Nanobody design against Brockia lithotrophica acylphosphatase

The target is acylphosphatase from Brockia lithotrophica, a small enzyme that hydrolyzes acyl phosphates.

Target sequence: MKRLFLRIVGRVQGVGYRAFVLREATRRGITGWVRNEPDGSVTAEVQGDDRSLSDLLLALKEGPPAARVDDLVIEERPVIPEEKSFRIAYR

Starting nanobody: QVQLVESGGGLVQAGGSLRLSCAASGFTFPIEYMRWYRQAPGKEREWVAAINWADGETYYADSVKGRFTISRDNAKNTVYLQMNSLKPEDTAVYYCNVQVEISLGLDASYWGQGTQVTVSA

The site spans the target's Q13–G16 loop, the helix bearing R18, A19 and L22, the N36–G40 stretch and the C-terminal residues R87–R91. Numbering runs sequentially along each chain, without an antibody scheme, and residues are the binder's unless labeled as the target's. All structures are models, so every effect on binding is a prediction rather than a measurement. Each variant is compared with the template, the best design so far.

1. With Y33R/G105Y, computed binding drops sharply. In the template, CDR1's Y33 rests against target P38, and CDR3's G105 makes a main-chain hydrogen bond with target A19. The variant cannot be placed reliably, so its contacts are unknown. Trading a ring for a charge could be costly, as could crowding the helix, but the effects cannot be separated.

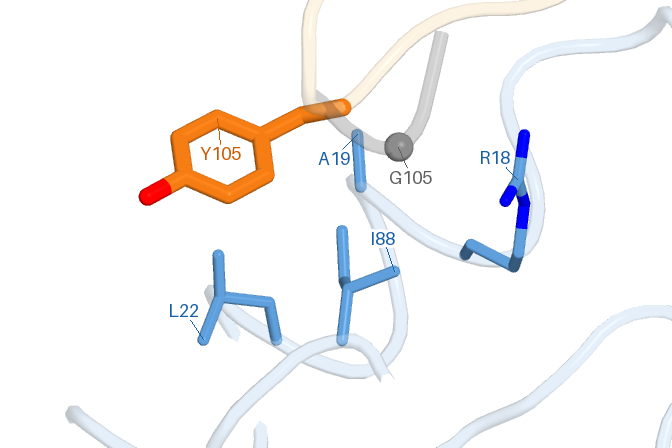
G105Y near target R18, A19, L22 and I88, with the old side chain gray, the new one orange and target residues blue. Each close-up shows one of several predicted models, with close polar atoms joined by dashes; the discussion ignores those that don't recur across predictions.

2. Y33K/D55N scores far below the template, again without a dependable binding geometry. D55, in CDR2, only grazes target R91, whereas Y33 lies against target P38. Suspicion therefore falls on the lysine, a flexible, charged substitute for a flat ring, although it is not tested alone.

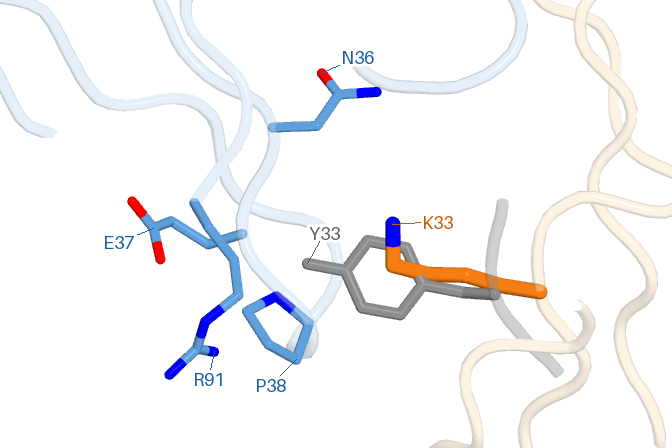
Y33K beside target N36, E37, P38 and R91.

3. Q99N raises predicted affinity and becomes the template. This CDR3 amide is now shorter by a methylene, keeping the hydrogen bond to target Q13 while giving up close packing against it. Elsewhere, Y33 gains contact with target E37. The shorter side chain may let the surfaces settle together more comfortably.

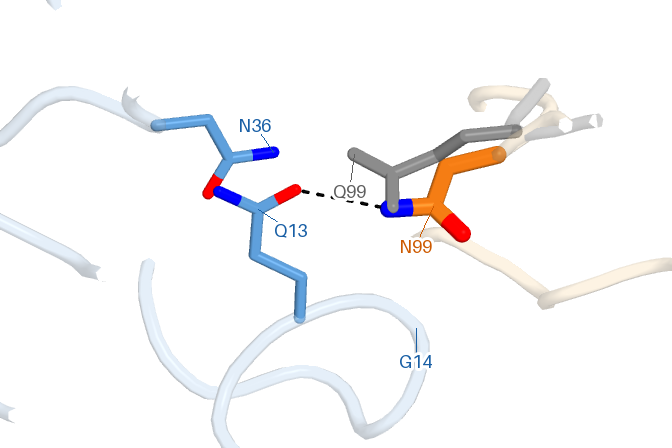
Q99N with target Q13, G14 and N36.

4. Y33N/R35D is much less likely to bind, by the model, which finds no convincing arrangement for the pair. The template's Y33 covers target E37 and P38, while R35 hydrogen-bonds to target Q13 and to the backbone of target E37 and P38. Aspartate lacks arginine's reach and hydrogen-bond donors, and asparagine lacks the ring, so either loss could be responsible.

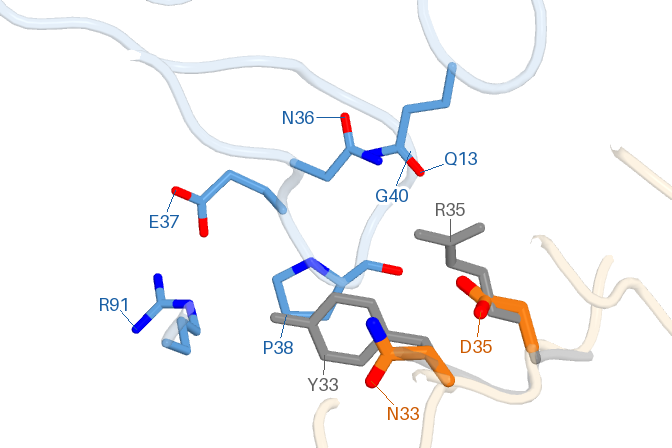
Y33N/R35D laid onto the earlier design's pose, near target Q13, N36, E37 and P38.

5. Computed binding goes down for G105T/S109P. Threonine touches target A19 and I88, but glycine's main-chain bond to target A19 is gone. Proline, also in CDR3, sits against target G14. L104 gains a backbone hydrogen bond to target Y90 but leaves target I88, and E101 loses its hold on target Y90. The new packing apparently fails to pay for a disturbed loop.

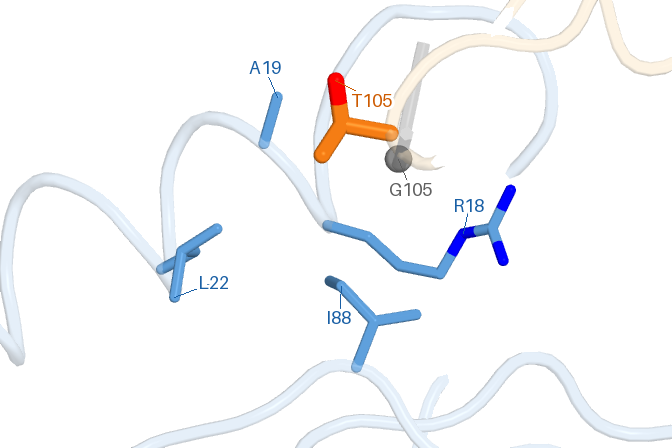
G105T among target R18, A19, L22 and I88.

6. A108L/S109G scores about level with the template, which stays. Leucine, like alanine, merely brushes target G14. G109 forms a main-chain hydrogen bond with that residue, N99 moves against it, and D107 adds main-chain bonds to target V15 and G16. The contacts do not explain why these additions bring no gain.

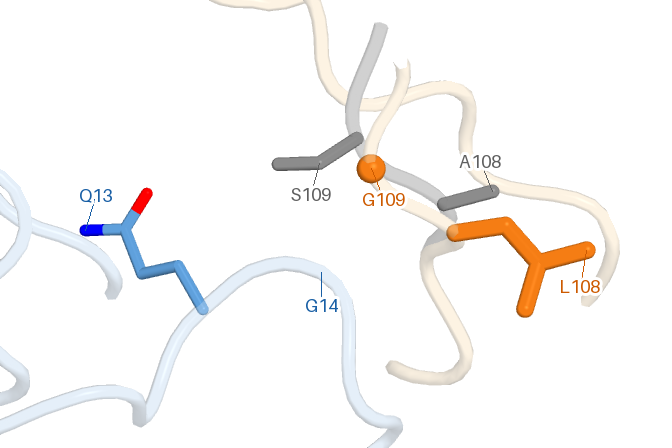
A108L/S109G next to target Q13 and G14.

7. Predicted affinity falls steeply with G105L/D107Q, and the model cannot settle on a complex. In the template, CDR3's D107 forms a salt bridge with target R18 and hydrogen-bonds to target N36 and the backbone of target G14. Glutamine removes the charge and lengthens the side chain, while leucine adds bulk where G105 meets the helix. Both are plausible liabilities.

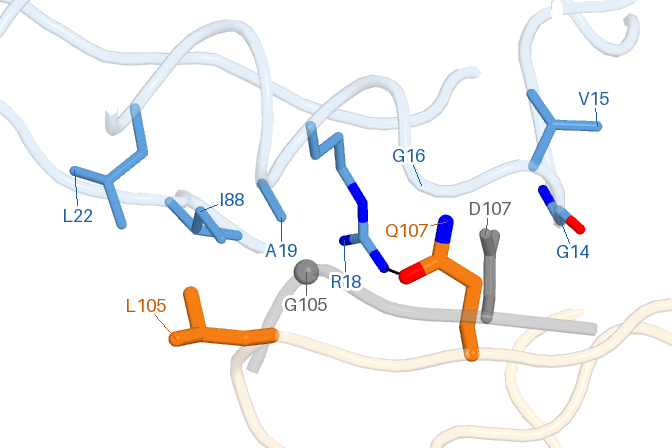
G105L/D107Q near target G14, V15, G16, R18 and A19.

8. G105S/D107R also scores far lower, with no trustworthy placement. Serine is a modest addition at 105, but arginine puts a long, positive side chain where aspartate paired with target R18. Repulsion is a reasonable inference, though the loss of glycine may contribute too.

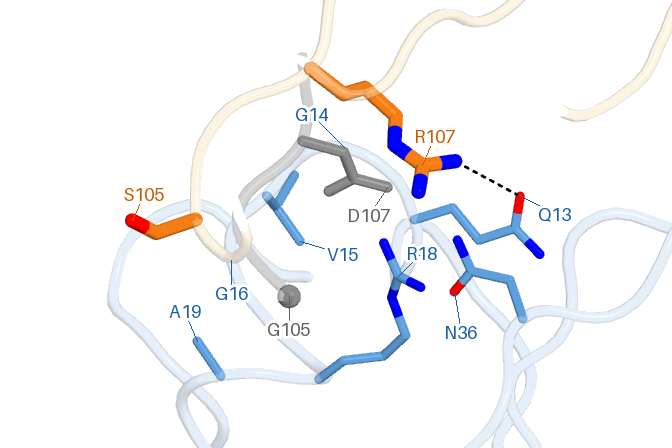
D107R/G105S with target G14, G16, R18, A19 and N36.

9. With D55G/L104Y, computed binding goes up, and both changes enter the template. Position 55 has no persistent contact before or after. In CDR3, L104 touches only target I88, whereas tyrosine spreads across target L22, I88 and Y90 and hydrogen-bonds to the I88 backbone. N52 and D107 gain bonds to the backbone of target R91 and G16, respectively, while N99 loses its bond to target Q13. Better coverage of a hydrophobic patch is the likeliest explanation, but D55G may share the credit.

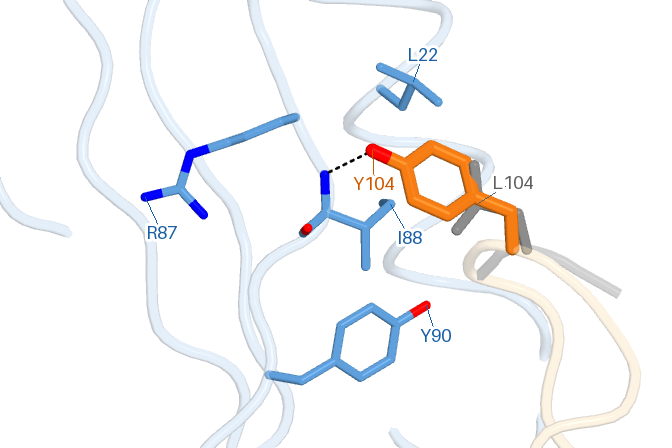
L104Y beside target L22, R87, I88 and Y90.

10. N99D/S109Q leaves predicted affinity essentially unchanged and is not kept. Position 99 now makes only glancing contact, as either amide or acid. Q109 gains a hydrogen bond to target Q13, but E32 loses its bond to target N36, and D107 loosens against target G14 and V15. Gains and losses may simply cancel.

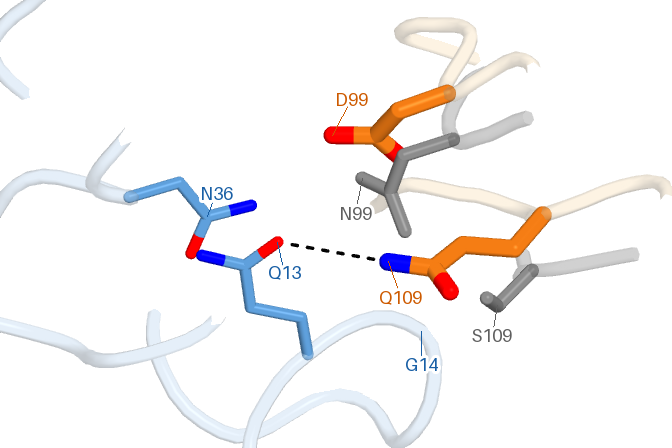
N99D/S109Q near target Q13, G14 and N36.

11. By the model, E32D/E101R is far less likely to bind. The shorter acid in CDR1 no longer reaches target N36. In CDR3, R101 still lies against target Y90 but loses glutamate's hydrogen bond to it and the salt bridge to target R18. Y33 also withdraws from target N36 and E37. New bonds from Y37 to the backbone of target D39, and from G105 to target Y90, do not compensate. Charge reversal beside target R18 is a likely cost, though not an isolated one.

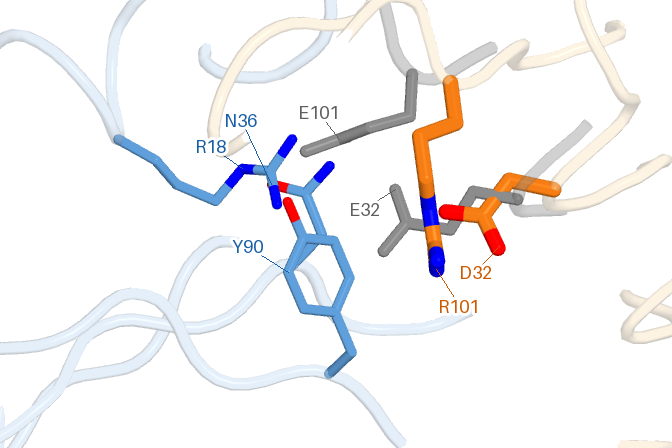
E101R/E32D with target R18, N36 and Y90.

12. F29Y/N52L scores above the template and replaces it. CDR1 position 29 makes no lasting contact with either ring. In CDR2, leucine exchanges asparagine's hydrogen bond to the backbone of target R91 for packing against that residue, whose aliphatic stem can suit a nonpolar neighbor. G105 also gains a backbone bond to target Y90. The contacts point to L52, but an indirect effect of Y29 remains possible.

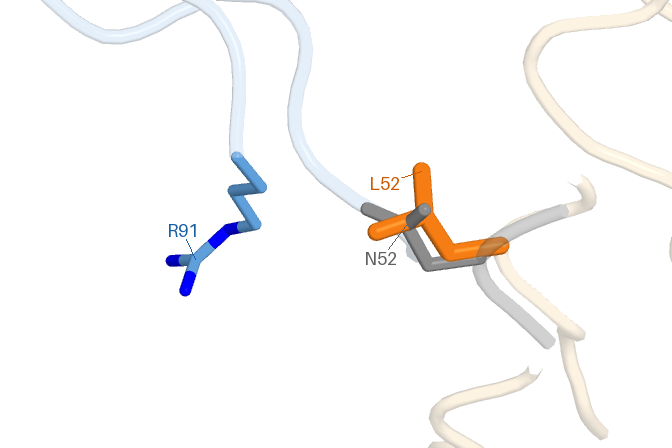
N52L next to target R91.

13. Y33W makes little difference to computed binding, so tyrosine stays. Y33 lies along target N36, E37 and P38 and hydrogen-bonds to the N36 backbone. Tryptophan keeps only the proline contact and adds target R91. Set beside the arginine, lysine and asparagine variants, this suggests that an aromatic face against target P38 matters more than that hydrogen bond.

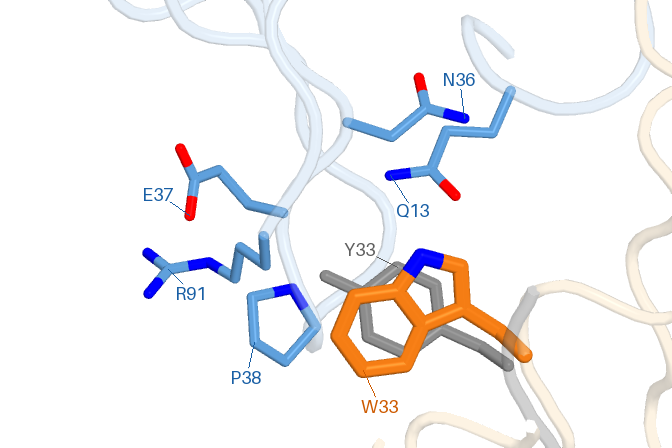
Y33W among target N36, E37, P38 and R91.

14. S103F scores much the same as the template and is set aside. This CDR3 serine only skims target Y90, and phenylalanine finds no stable partner. A large hydrophobic side chain presumably adds little when it has no target surface to cover.

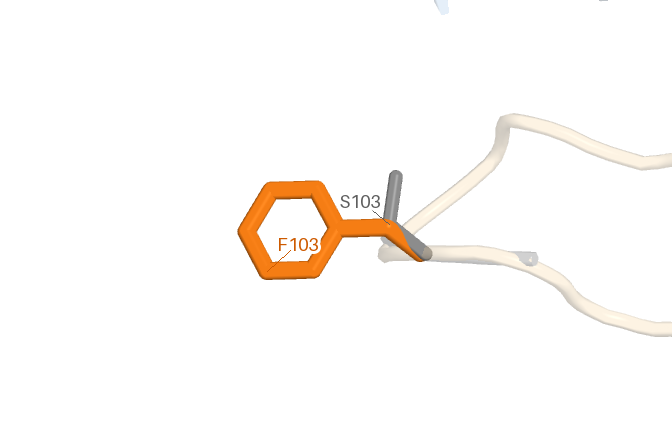
S103F, with no target residue close enough to be drawn.

15. Predicted affinity falls with Y59R/L106K. In CDR2, R59 preserves tyrosine's contact with target P38 but brings positive charge close to target R91. In CDR3, K106 lies against target A19, where leucine made only slight contact, and N99 loses the bond it has by now formed to the backbone of target G14. Adding cations to an arginine-rich site is probably unfavorable, though neither change is tested separately.

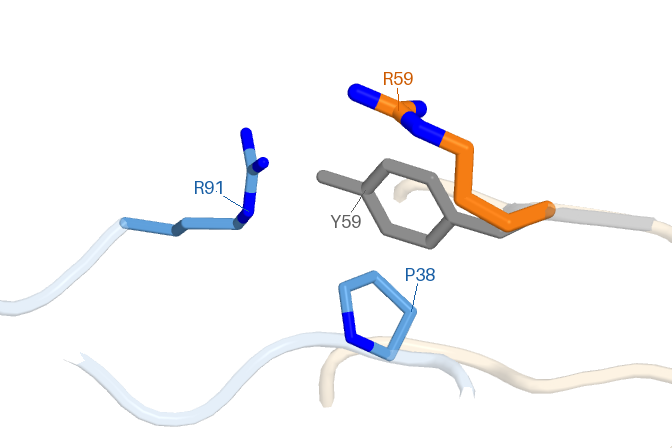
Y59R beside target P38 and R91.

16. For Y104H/D107S, computed binding goes down. Histidine stays against target I88 and Y90 and hydrogen-bonds to the latter, but loses target L22 and the bond to the I88 backbone. Serine keeps the bond to the backbone of target G14, giving up aspartate's links to target V15, G16, R18 and N36. N99 switches from target G14 to Q13. Both smaller side chains appear to do only part of their predecessors' work.

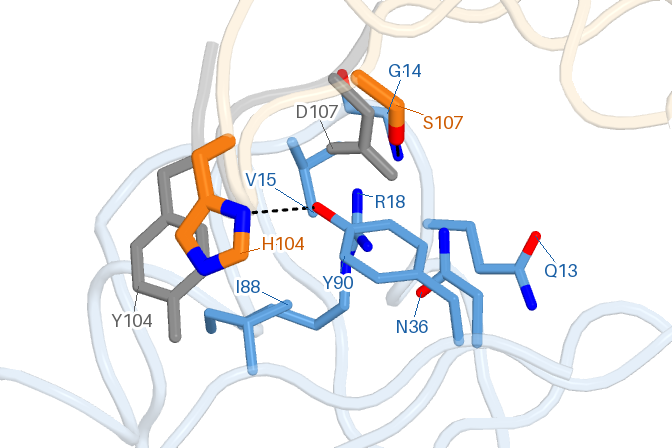
D107S/Y104H near target G14, V15, R18, N36, I88 and Y90.

The best design is variant 12, which carries F29Y/N52L/D55G/Q99N/L104Y. Its predicted binding is far above that of the starting nanobody, and its interface is modeled with confidence.

Final nanobody: QVQLVESGGGLVQAGGSLRLSCAASGFTYPIEYMRWYRQAPGKEREWVAAILWAGGETYYADSVKGRFTISRDNAKNTVYLQMNSLKPEDTAVYYCNVNVEISYGLDASYWGQGTQVTVSA

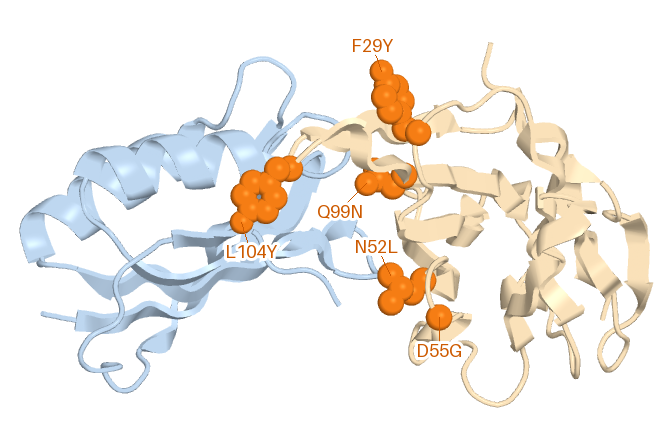
The final complex, with the target pale blue, the binder pale orange and side chains that differ from the start as orange spheres.

The predictions favor a binder that meets target R18 with acids: E101, which also engages target Y90, and D107, which also bonds to the target's G14–G16 backbone and N36. Around target P38 they favor an aromatic residue at 33, tyrosine or tryptophan, alongside W47, A50 and Y59. R35 and E32 supply the neighboring hydrogen bonds. Tyrosine at 104 suits the target's L22/I88/Y90 patch, leucine at 52 suits target R91, and asparagine is preferred to glutamine at 99. Glycine looks safest at 105, where the main chain meets target A19.

The models argue against new positive charge near target R18 or R91, and against removing the ring at 33, the arginine at 35 or either CDR3 acid. These warnings rest on paired changes, so the cost of each alone is uncertain. Extra bulk at the peripheral positions 103 and 108 shows no predicted benefit.